# A nanobody against a GyrI-like protein, mutation by mutation

The starting design is a 117-residue nanobody set against helices, strands and loops of its target, a GyrI-like small molecule binding domain-containing protein.

Target: MPKREFLKLFRELYQPPAEPVMVDMPAMNFIMIDGSGDPETDPWHQQVVEAIYAVGYSIKFILKERSEDLDFVMPPLEGLWWAEDMTSFTEAEREDWQWTMMLMIPEPVDDEIYLEGHRKACAKKCLVAADLMRFEKFEEGLCAQIMHRGPYAEEGPTIERLHAFIAEQGRRPRGKHHEAYLSDPRRTKPGNMKTVLRQPVE

Starting nanobody: EVQLVESGGGLVQPGGSLTLSCAASGFAVSKNIMAWYRQAPGKKRELVAYIIGKRLIYYMKSVKGRFTISRDNAKNSVYLQMNSLRAEDTAVYYCAAVDYYKYKFYWGQGTLVTVSS

A model of the two together, with the target as the first chain:
């Protein structure tokens, strides 16, 4: 039986075209951990990502042990990003950034399976950030999104294109800037990296 | 040498208010994640609230709007203001801290809050 591949099942959400589009995001369950400050200089971000993957893989193995039909390909890592002045996010100091790193967790995972996966991951490894983890349903609703190709440092112009599109649609940004990371930066040339940029709108 | 000492627990009637304090020594509350957990008899410890950086604050759903976490950097202390208390808030409350530089989670000894008529 092929594993469940959520990038293929939710192609419109995770593989958008290079041009900006509107999407209606469904409710999905996520494991999430919050943080603040610059991810490149603050070791908390690395600990958060490690904890997210450790718990995520523990949940995956629990599902697989129950049935091969429940196995899945790990979804992309995702992040929510904001600063106190949301209208000038790209101008904010990185040290003033606030963020949530998160990973989509598929059905049929409920609180019991989540807690078992969390407990098993923490028993296997010291995961300080996992004590701040939560498992939540998250529903963004209507969003604008665009595919960014290239290094993260070059997202500014792509974000500007996204916000120009939002205005052209007669909408306004709301909520938090959202990213889905389709490329592993350790294995992907910076120019070939792909990131979905998503902005909830009203 | 890192110590977290909670105080302010006690008996309170439903609908009442209580302020918990956590005095820290051996590290600066301003530079670390500070959190409150609670553990009711026979139940697992659960996260109540935390504060990260200047203003990133989280509350568990059942306490949002009733509890307020805050920090006083001059006193190196963290507080949990608990209003509109309910019987299900009865628990031992623990102050906790994450030291970014030592990659360690530190716990206080706990303070008991009992909400009863």
């Amino acid at each position: 039986m092929p594993k469940r591949e959520f990038l293929k099942l939710f192609r419109e959400l995770y593989q958008p075209p290079a041009e900006p589009v509107m999407v209606d995001m469904p409710a999905m369950n996520f494991i999430m951990i919050d943080g603040s400050g610059d991810p490149e200089t603050d070791p908390w971000h690395q600990q958060v990502v490690e904890a997210i993957y450790a718990v995520g893989y523990s949940i995956k193995f629990i599902l697989k042990e129950r049935s091969e039909d429940l196995d899945f390909v790990m979804p992309p890592l995702e992040g929510l990003w904001w600063a106190e002045d949301m209208t000038s996010f790209t101008e904010a100091e990185r040290e003033d950034w606030q963020w949530t790193m998160m990973l989509m967790i598929p059905e049929p995972v409920d609180d019991e399976i989540y807690l078992e996966g969390h407990r098993k991951a923490c028993a296997k490894k010291c995961l300080v950030a996992a004590d701040l983890m939560r498992f939540e349903k998250f529903e963004e609703g209507l969003c604008a999104q665009i595919m960014h190709r290239g290094p993260y440092a070059e997202e500014g112009p792509t974000i500007e294109r996204l916000h120009a599109f939002i205005a052209e649609q007669g909408r306004r940004p709301r909520g938090k800037h959202h990213e889905a990371y389709l490329s592993d930066p350790r294995r992907t040339k910076p120019g070939n990296m792909k990131t979905v940029l998503r902005q909830p709108v009203e | 040498e890192v110590q977290l000492v909670e105080s302010g627990g006690g008996l309170v009637q439903p609908g009442g208010s209580l302020t918990l304090s956590c005095a820290a020594s051996g590290f600066a509350v301003s530079k670390n994640i500070m959190a409150w957990y609670r553990q009711a008899p026979g139940k697992k410890r659960e996260l109540v609230a935390y504060i990260i950086g200047k203003r990133l604050i989280y509350y568990m759903k059942s306490v949002k709007g009733r509890f307020t976490i805050s920090r006083d950097n001059a006193k190196n202390s963290v507080y949990l203001q608990m209003n509109s208390l309910r019987a299900e808030d009865t628990a031992v409350y623990y102050c906790a801290a994450v030291d970014y530089y030592k990659y360690k989670f530190y716990w206080g000894q706990g303070t008991l809050v009992t909400v009863s008529s």

Numbering runs sequentially along each chain, not by an antibody scheme. The nanobody's CDR2 loop lies mainly against the target's strands, around Asp34. CDR1 and CDR3 meet helical residues, including target Trp44, while framework Tyr37 hydrogen-bonds to the backbone of target Asp131.

Every structure and binding change here is computed, with no confirmation by measurement. Each candidate mutates the running best, initially the starting nanobody.

## 1. Tyr50Asn and Leu56Gln

How does Tyr50Asn with Leu56Gln stack up against the starting design on binding?

Prediction: Far behind it. In CDR2, Tyr50 hydrogen-bonds to target Asp34 and Arg134, while Leu56 rests against target Asp34, Gly35, Trp82 and Gln98. The candidate cannot be placed reliably, so its contacts are unknown and neither mutation can be blamed alone.

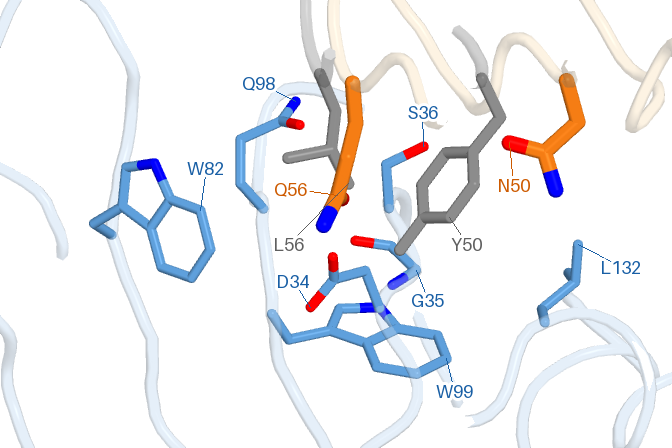
Tyr50Asn and Leu56Gln, with old side chains gray, new ones orange, and target residues including Asp34, Trp82 and Leu132 blue. These views use one predicted model apiece and draw its polar contacts as dashes; a bond that most other predictions lack is treated as absent in the text.

## 2. Phe105Met

Does the Phe105Met candidate show enhanced affinity over the running best?

Prediction: Yes, enhanced. In CDR3, Phe105 touches the target's helical Val128 and Asp131, whereas methionine touches only Asp131. The contacts do not explain the gain, though a flexible chain may fit more easily than a rigid ring. Met105 is carried forward.

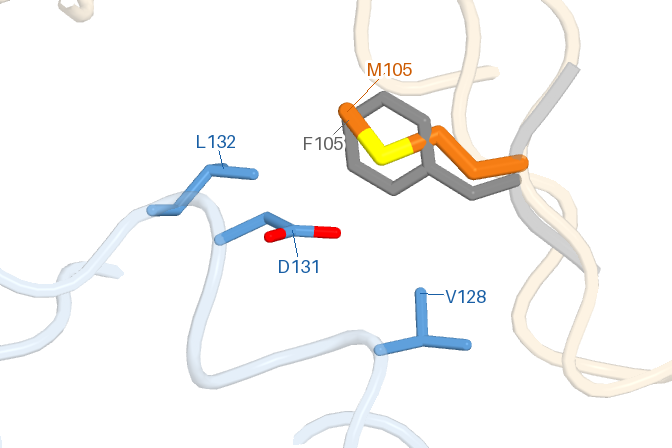
Phe105Met beside target Val128, Asp131 and Leu132.

## 3. Tyr50Asn

Does Tyr50Asn alone disrupt the nanobody's association with the target?

Prediction: Yes, severely. Asparagine still touches target Leu132, but gives up tyrosine's packing against target Asp34 and its hydrogen bonds to Asp34 and Arg134. It is probably too short to reach those partners. Tyr50 stays.

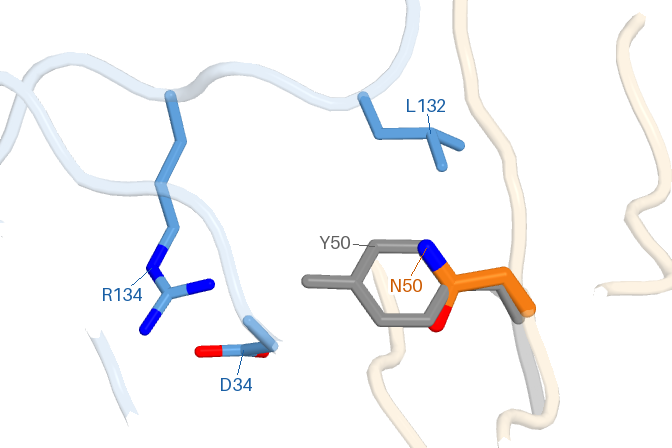
Tyr50Asn with target Asp34, Leu132 and Arg134.

## 4. Lys54Asn and Tyr103Phe

Where does Lys54Asn with Tyr103Phe stand against the running best?

Prediction: Far behind it. Beforehand, CDR2's Lys54 forms a salt bridge with target Asp96, and CDR3's Tyr103 leans on target Gln47. The candidate has no trustworthy bound structure. Losing the charge pair is a plausible cost, but it cannot be separated from losing tyrosine's hydroxyl.

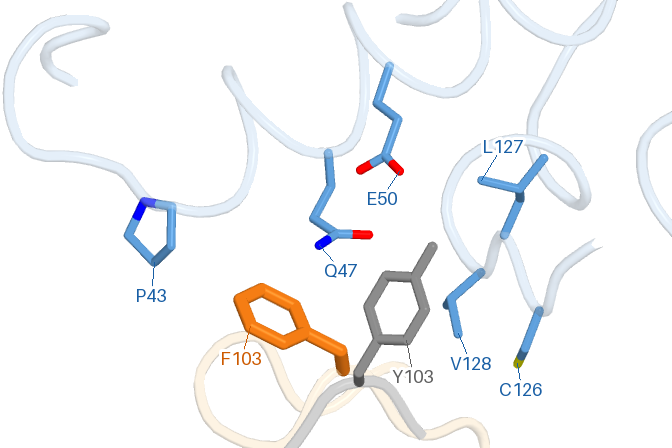
Tyr103Phe near target Pro43, Gln47 and Val128.

## 5. Ile33Val

Does Ile33Val raise affinity above that of the running best?

Prediction: No, affinity is greatly diminished. Ile33 in CDR1 nestles against target Trp44 and Leu132. Valine is only one carbon smaller, yet its model leaves the nanobody's placement uncertain. This hydrophobic patch may need isoleucine's full reach.

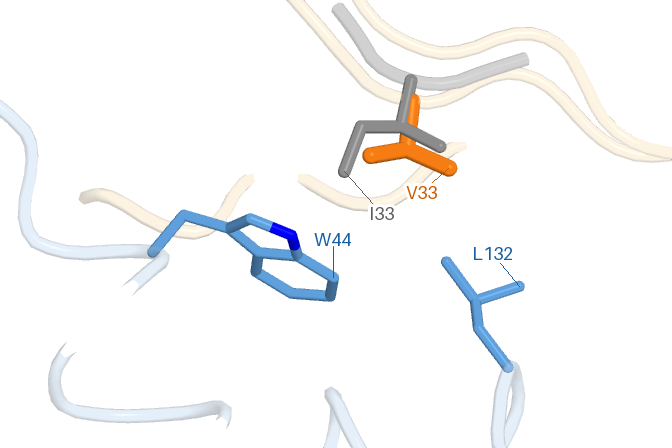
Ile33Val with target Trp44 and Leu132.

## 6. Tyr103Lys

Does Tyr103Lys disrupt association with the target?

Prediction: No, association is promoted. Both side chains lie against the target's helical Gln47, so no new contact accounts for the gain. Lysine's flexibility or charge may suit this spot better than an aromatic ring. Lys103 joins the running best.

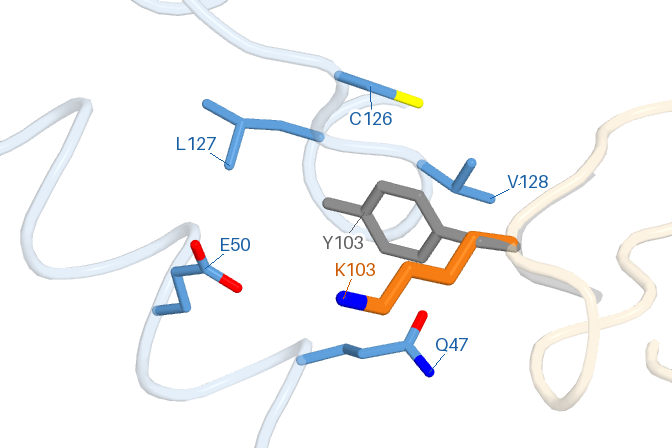
Tyr103Lys near target Gln47, Glu50 and Val128.

## 7. Met105Lys

How does the Met105Lys candidate compare with the running best on binding?

Prediction: Far behind it. Lysine keeps methionine's contact with target Asp131 and even adds a salt bridge to it. A charge must shed water to enter an interface, and here that cost may exceed what the bridge repays. Met105 stays.

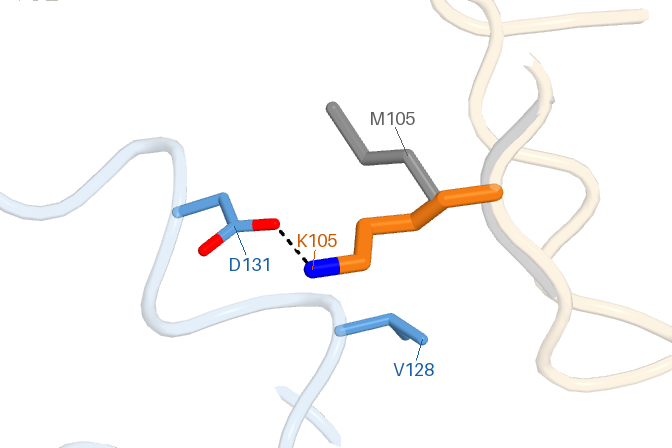
Met105Lys beside target Val128 and Asp131.

## 8. Ile52Ser

Does the Ile52Ser candidate bind more tightly than the running best?

Prediction: No, much more weakly. Ile52 in CDR2 covers Asp34 and Gly35 on a target strand. Serine's contacts cannot be modelled with confidence, but a small polar group would probably cover that surface poorly.

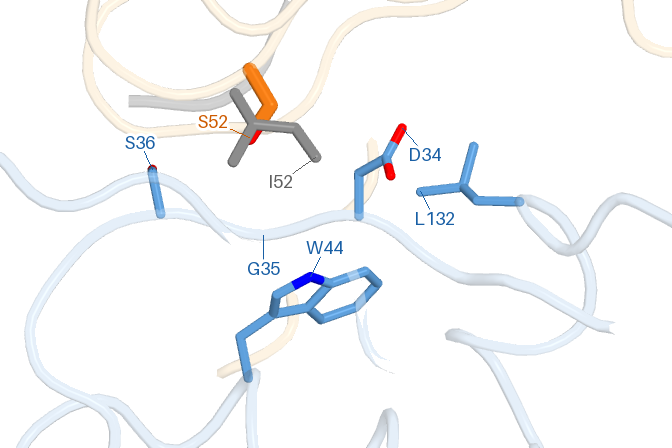
Ile52Ser with target Asp34, Gly35 and Ser36.

## 9. Gly53His

Does Gly53His interfere with the nanobody's hold on the target?

Prediction: Yes, badly. Gly53 in CDR2 only grazes target Ser36, and histidine makes fuller contact. Meanwhile, nanobody Ile52 loses target Gly35, and nanobody Arg55 stops packing against target Glu84. Making room for the ring seems to displace its neighbours, so a local gain may cost the whole loop.

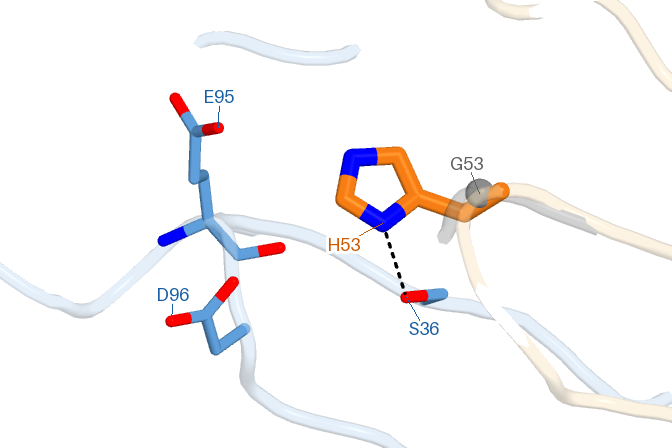
Gly53His near target Ser36, Glu95 and Asp96.

## 10. Tyr50Gln

How does Tyr50Gln stack up against the running best?

Prediction: Far behind it. Glutamine preserves the hydrogen bond to target Asp34 but loses the ring's packing against Asp34 and Leu132. Nanobody Val98 picks up a contact with Leu132, without rescuing the candidate. Taken with the asparagine result, this suggests that position 50 needs packing and hydrogen bonding together.

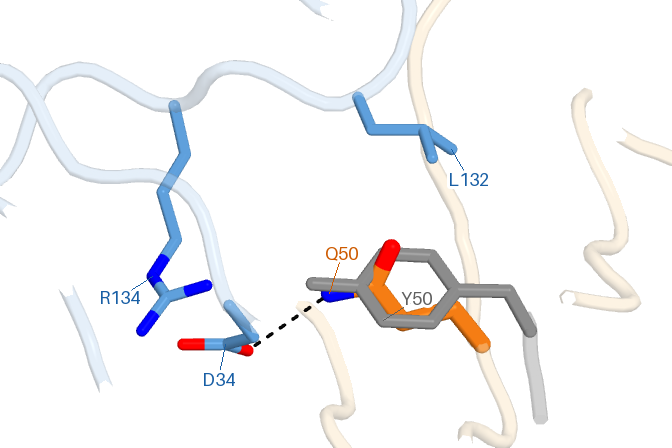
Tyr50Gln with target Asp34, Leu132 and Arg134.

## 11. Tyr100Lys

Does the Tyr100Lys candidate show enhanced affinity over the running best?

Prediction: Yes, enhanced. In the current model, CDR3's Tyr100 lies along target Asp42, Pro43 and Trp44, hydrogen-bonding to Asp42 and, through a backbone bond, to target Gln47. Lysine retains the packing and the backbone bond while forming a salt bridge with Asp42. Nanobody Met105 also gains contact with target Val128. Lysine's long chain apparently stands in for the ring while bringing a complementary charge. Lys100 is carried forward.

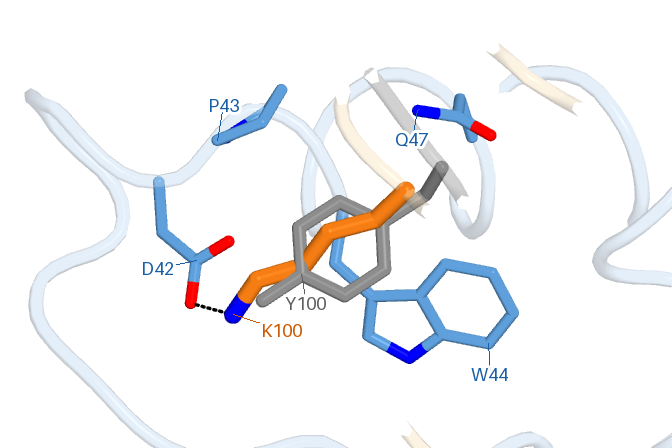
Tyr100Lys beside target Asp42, Pro43, Trp44 and Gln47.

## 12. Val98Ile and Met105Ile

Do Val98Ile and Met105Ile together disrupt association?

Prediction: No, association is essentially unaffected. Val98 in CDR3 touches target Trp44 and Val128, and isoleucine also reaches Leu132. Ile105, like methionine, meets target Val128 and Asp131. Both mutations preserve hydrophobic character, which may be why the pair is tolerated. Neither is kept.

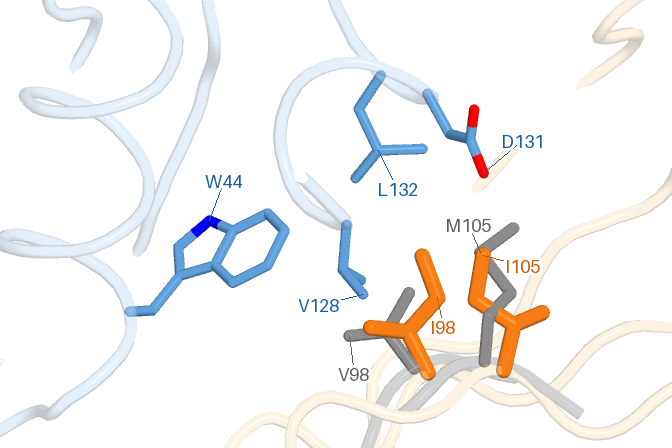
Val98Ile and Met105Ile with target Trp44, Val128, Asp131 and Leu132.

## 13. Gly53Leu and Lys103Ser

Where does Gly53Leu with Lys103Ser rank against the running best on binding?

Prediction: Behind it. Leucine, like glycine, scarcely reaches target Ser36, while serine trades lysine's packing against target Gln47 for a hydrogen bond. Nanobody Ile52 and Leu56 lose target Gly35 and Gln98, respectively. The loosened CDR2 contacts recall Gly53His, although either mutation could contribute.

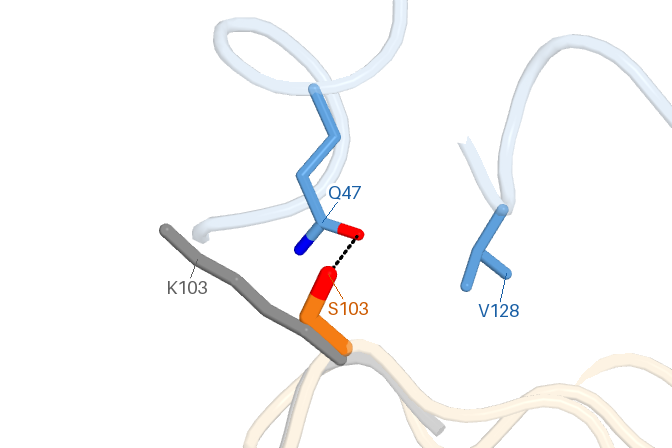
Lys103Ser near target Gln47 and Val128.

## 14. Val98Ile

Does Val98Ile on its own enhance affinity?

Prediction: No, affinity is comparable. Isoleucine again adds target Leu132 to its contacts with Trp44 and Val128, but nanobody Met105 loses touch with Val128. The packing seems to be redistributed without net benefit. Val98 stays.

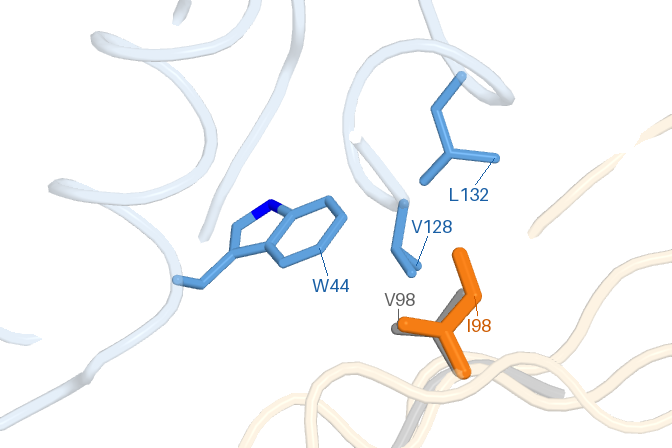
Val98Ile with target Trp44, Val128 and Leu132.

## 15. Lys100Asn

Does Lys100Asn disrupt the nanobody's association with the target?

Prediction: Yes, severely. Asparagine keeps the contact with target Trp44 and the backbone bond to Gln47. However, the salt bridge to target Asp42 becomes a hydrogen bond, and packing against Asp42 and Pro43 disappears. Comparing tyrosine, lysine and asparagine suggests that both reach and positive charge matter here.

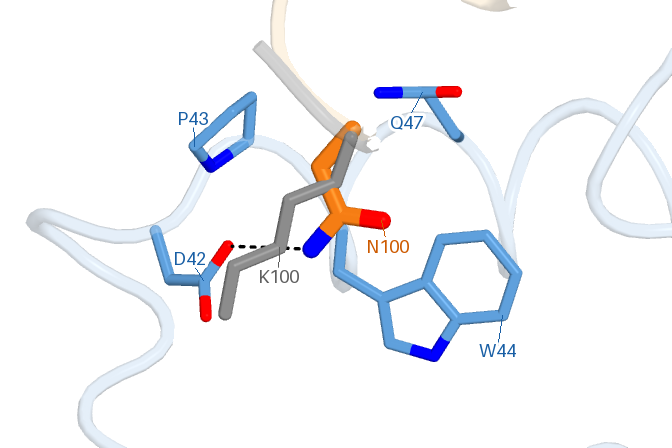
Lys100Asn beside target Asp42, Pro43, Trp44 and Gln47.

## 16. Tyr58Arg and Lys103Thr

How does Tyr58Arg with Lys103Thr fare against the running best?

Prediction: Ahead of it. In CDR2, Arg58 keeps tyrosine's packing against target Arg134 and adds a salt bridge to target Asp34. It also sits near the positive charges of target Arg134 and Lys176, and nanobody Tyr50 loses a hydrogen bond to Arg134. Thr103, like lysine, rests on target Gln47. The new bridge may outweigh the repulsion, but neither mutation can take sole credit. Both are carried forward.

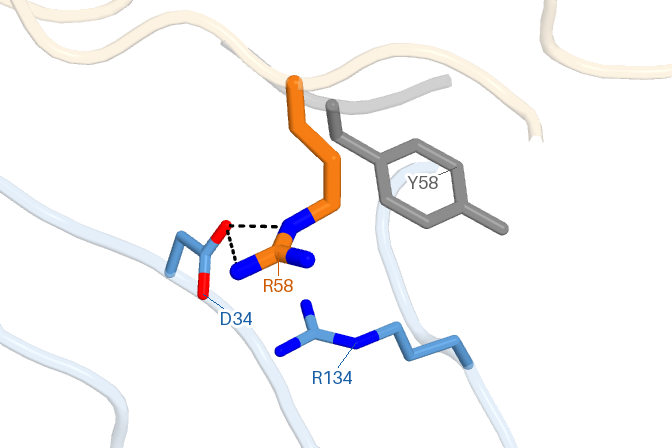
Tyr58Arg with target Asp34 and Arg134.

## 17. Arg58Met

Does the Arg58Met candidate gain affinity over the running best?

Prediction: No, affinity is diminished. Methionine only brushes target Asp34 and Arg134, giving up arginine's salt bridge and packing, and nanobody Ile52 loses target Ser36. The repulsion is gone and nanobody Tyr50 regains its bond to Arg134, but arginine's contacts appear to be worth more. Arg58 stays.

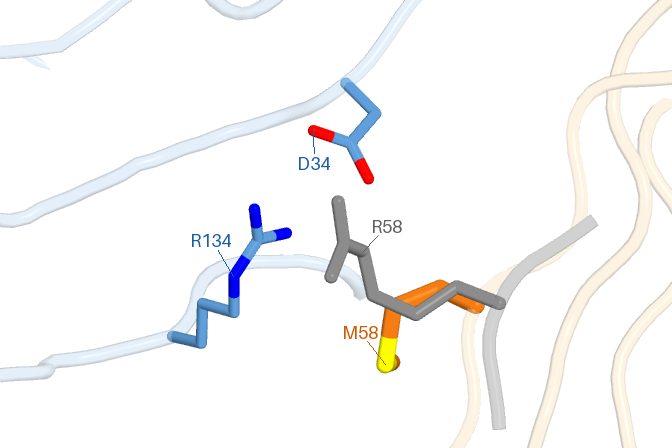
Arg58Met with target Asp34 and Arg134.

## What this target wants from a binder

The overall best is candidate 16, which differs from the start by Tyr58Arg, Tyr100Lys, Tyr103Thr and Phe105Met. It is predicted to bind far better than the starting design, with a confidently modelled interface.

Final nanobody: EVQLVESGGGLVQPGGSLTLSCAASGFAVSKNIMAWYRQAPGKKRELVAYIIGKRLIRYMKSVKGRFTISRDNAKNSVYLQMNSLRAEDTAVYYCAAVDKYKTKMYWGQGTLVTVSS

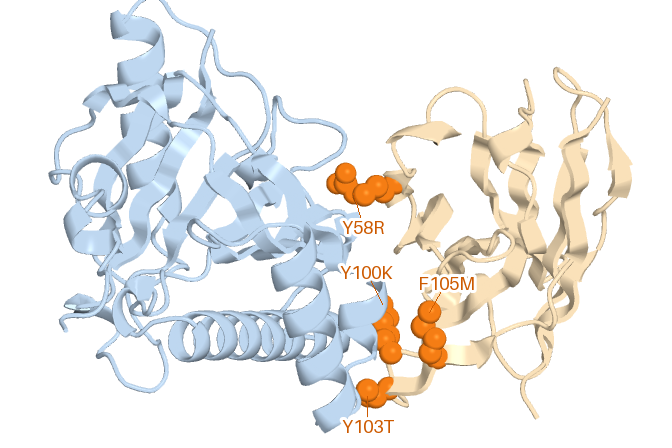
The final complex, with the target pale blue, the nanobody pale orange and side chains that differ from the start as orange spheres.

Along the target's strands, the predictions favor a closely fitted CDR2. Nanobody Tyr50 supplies both a ring and a hydrogen bond, Ile52 supplies hydrophobic bulk, and Gly53 seems to let its neighbours settle. Leu56 adds packing, though its contribution is never isolated.

Around target Trp44, Val128 and Leu132, they favor hydrophobic nanobody side chains: isoleucine at 33, valine or isoleucine at 98, and methionine at 105, where isoleucine also appears tolerated. Position 103 prefers lysine to tyrosine and accepts threonine alongside Arg58.

They also favor long, positive side chains facing particular acids: Lys100 at target Asp42, Arg58 at target Asp34, and possibly Lys54 at target Asp96.

The predictions argue against shrinking nanobody positions 33, 50, 52 or 100 to the smaller residues tried, adding bulk at 53, or placing lysine at 105. An extra contact, even a salt bridge, does not by itself ensure better predicted binding, so each must be weighed against its surroundings and the packing it may disturb.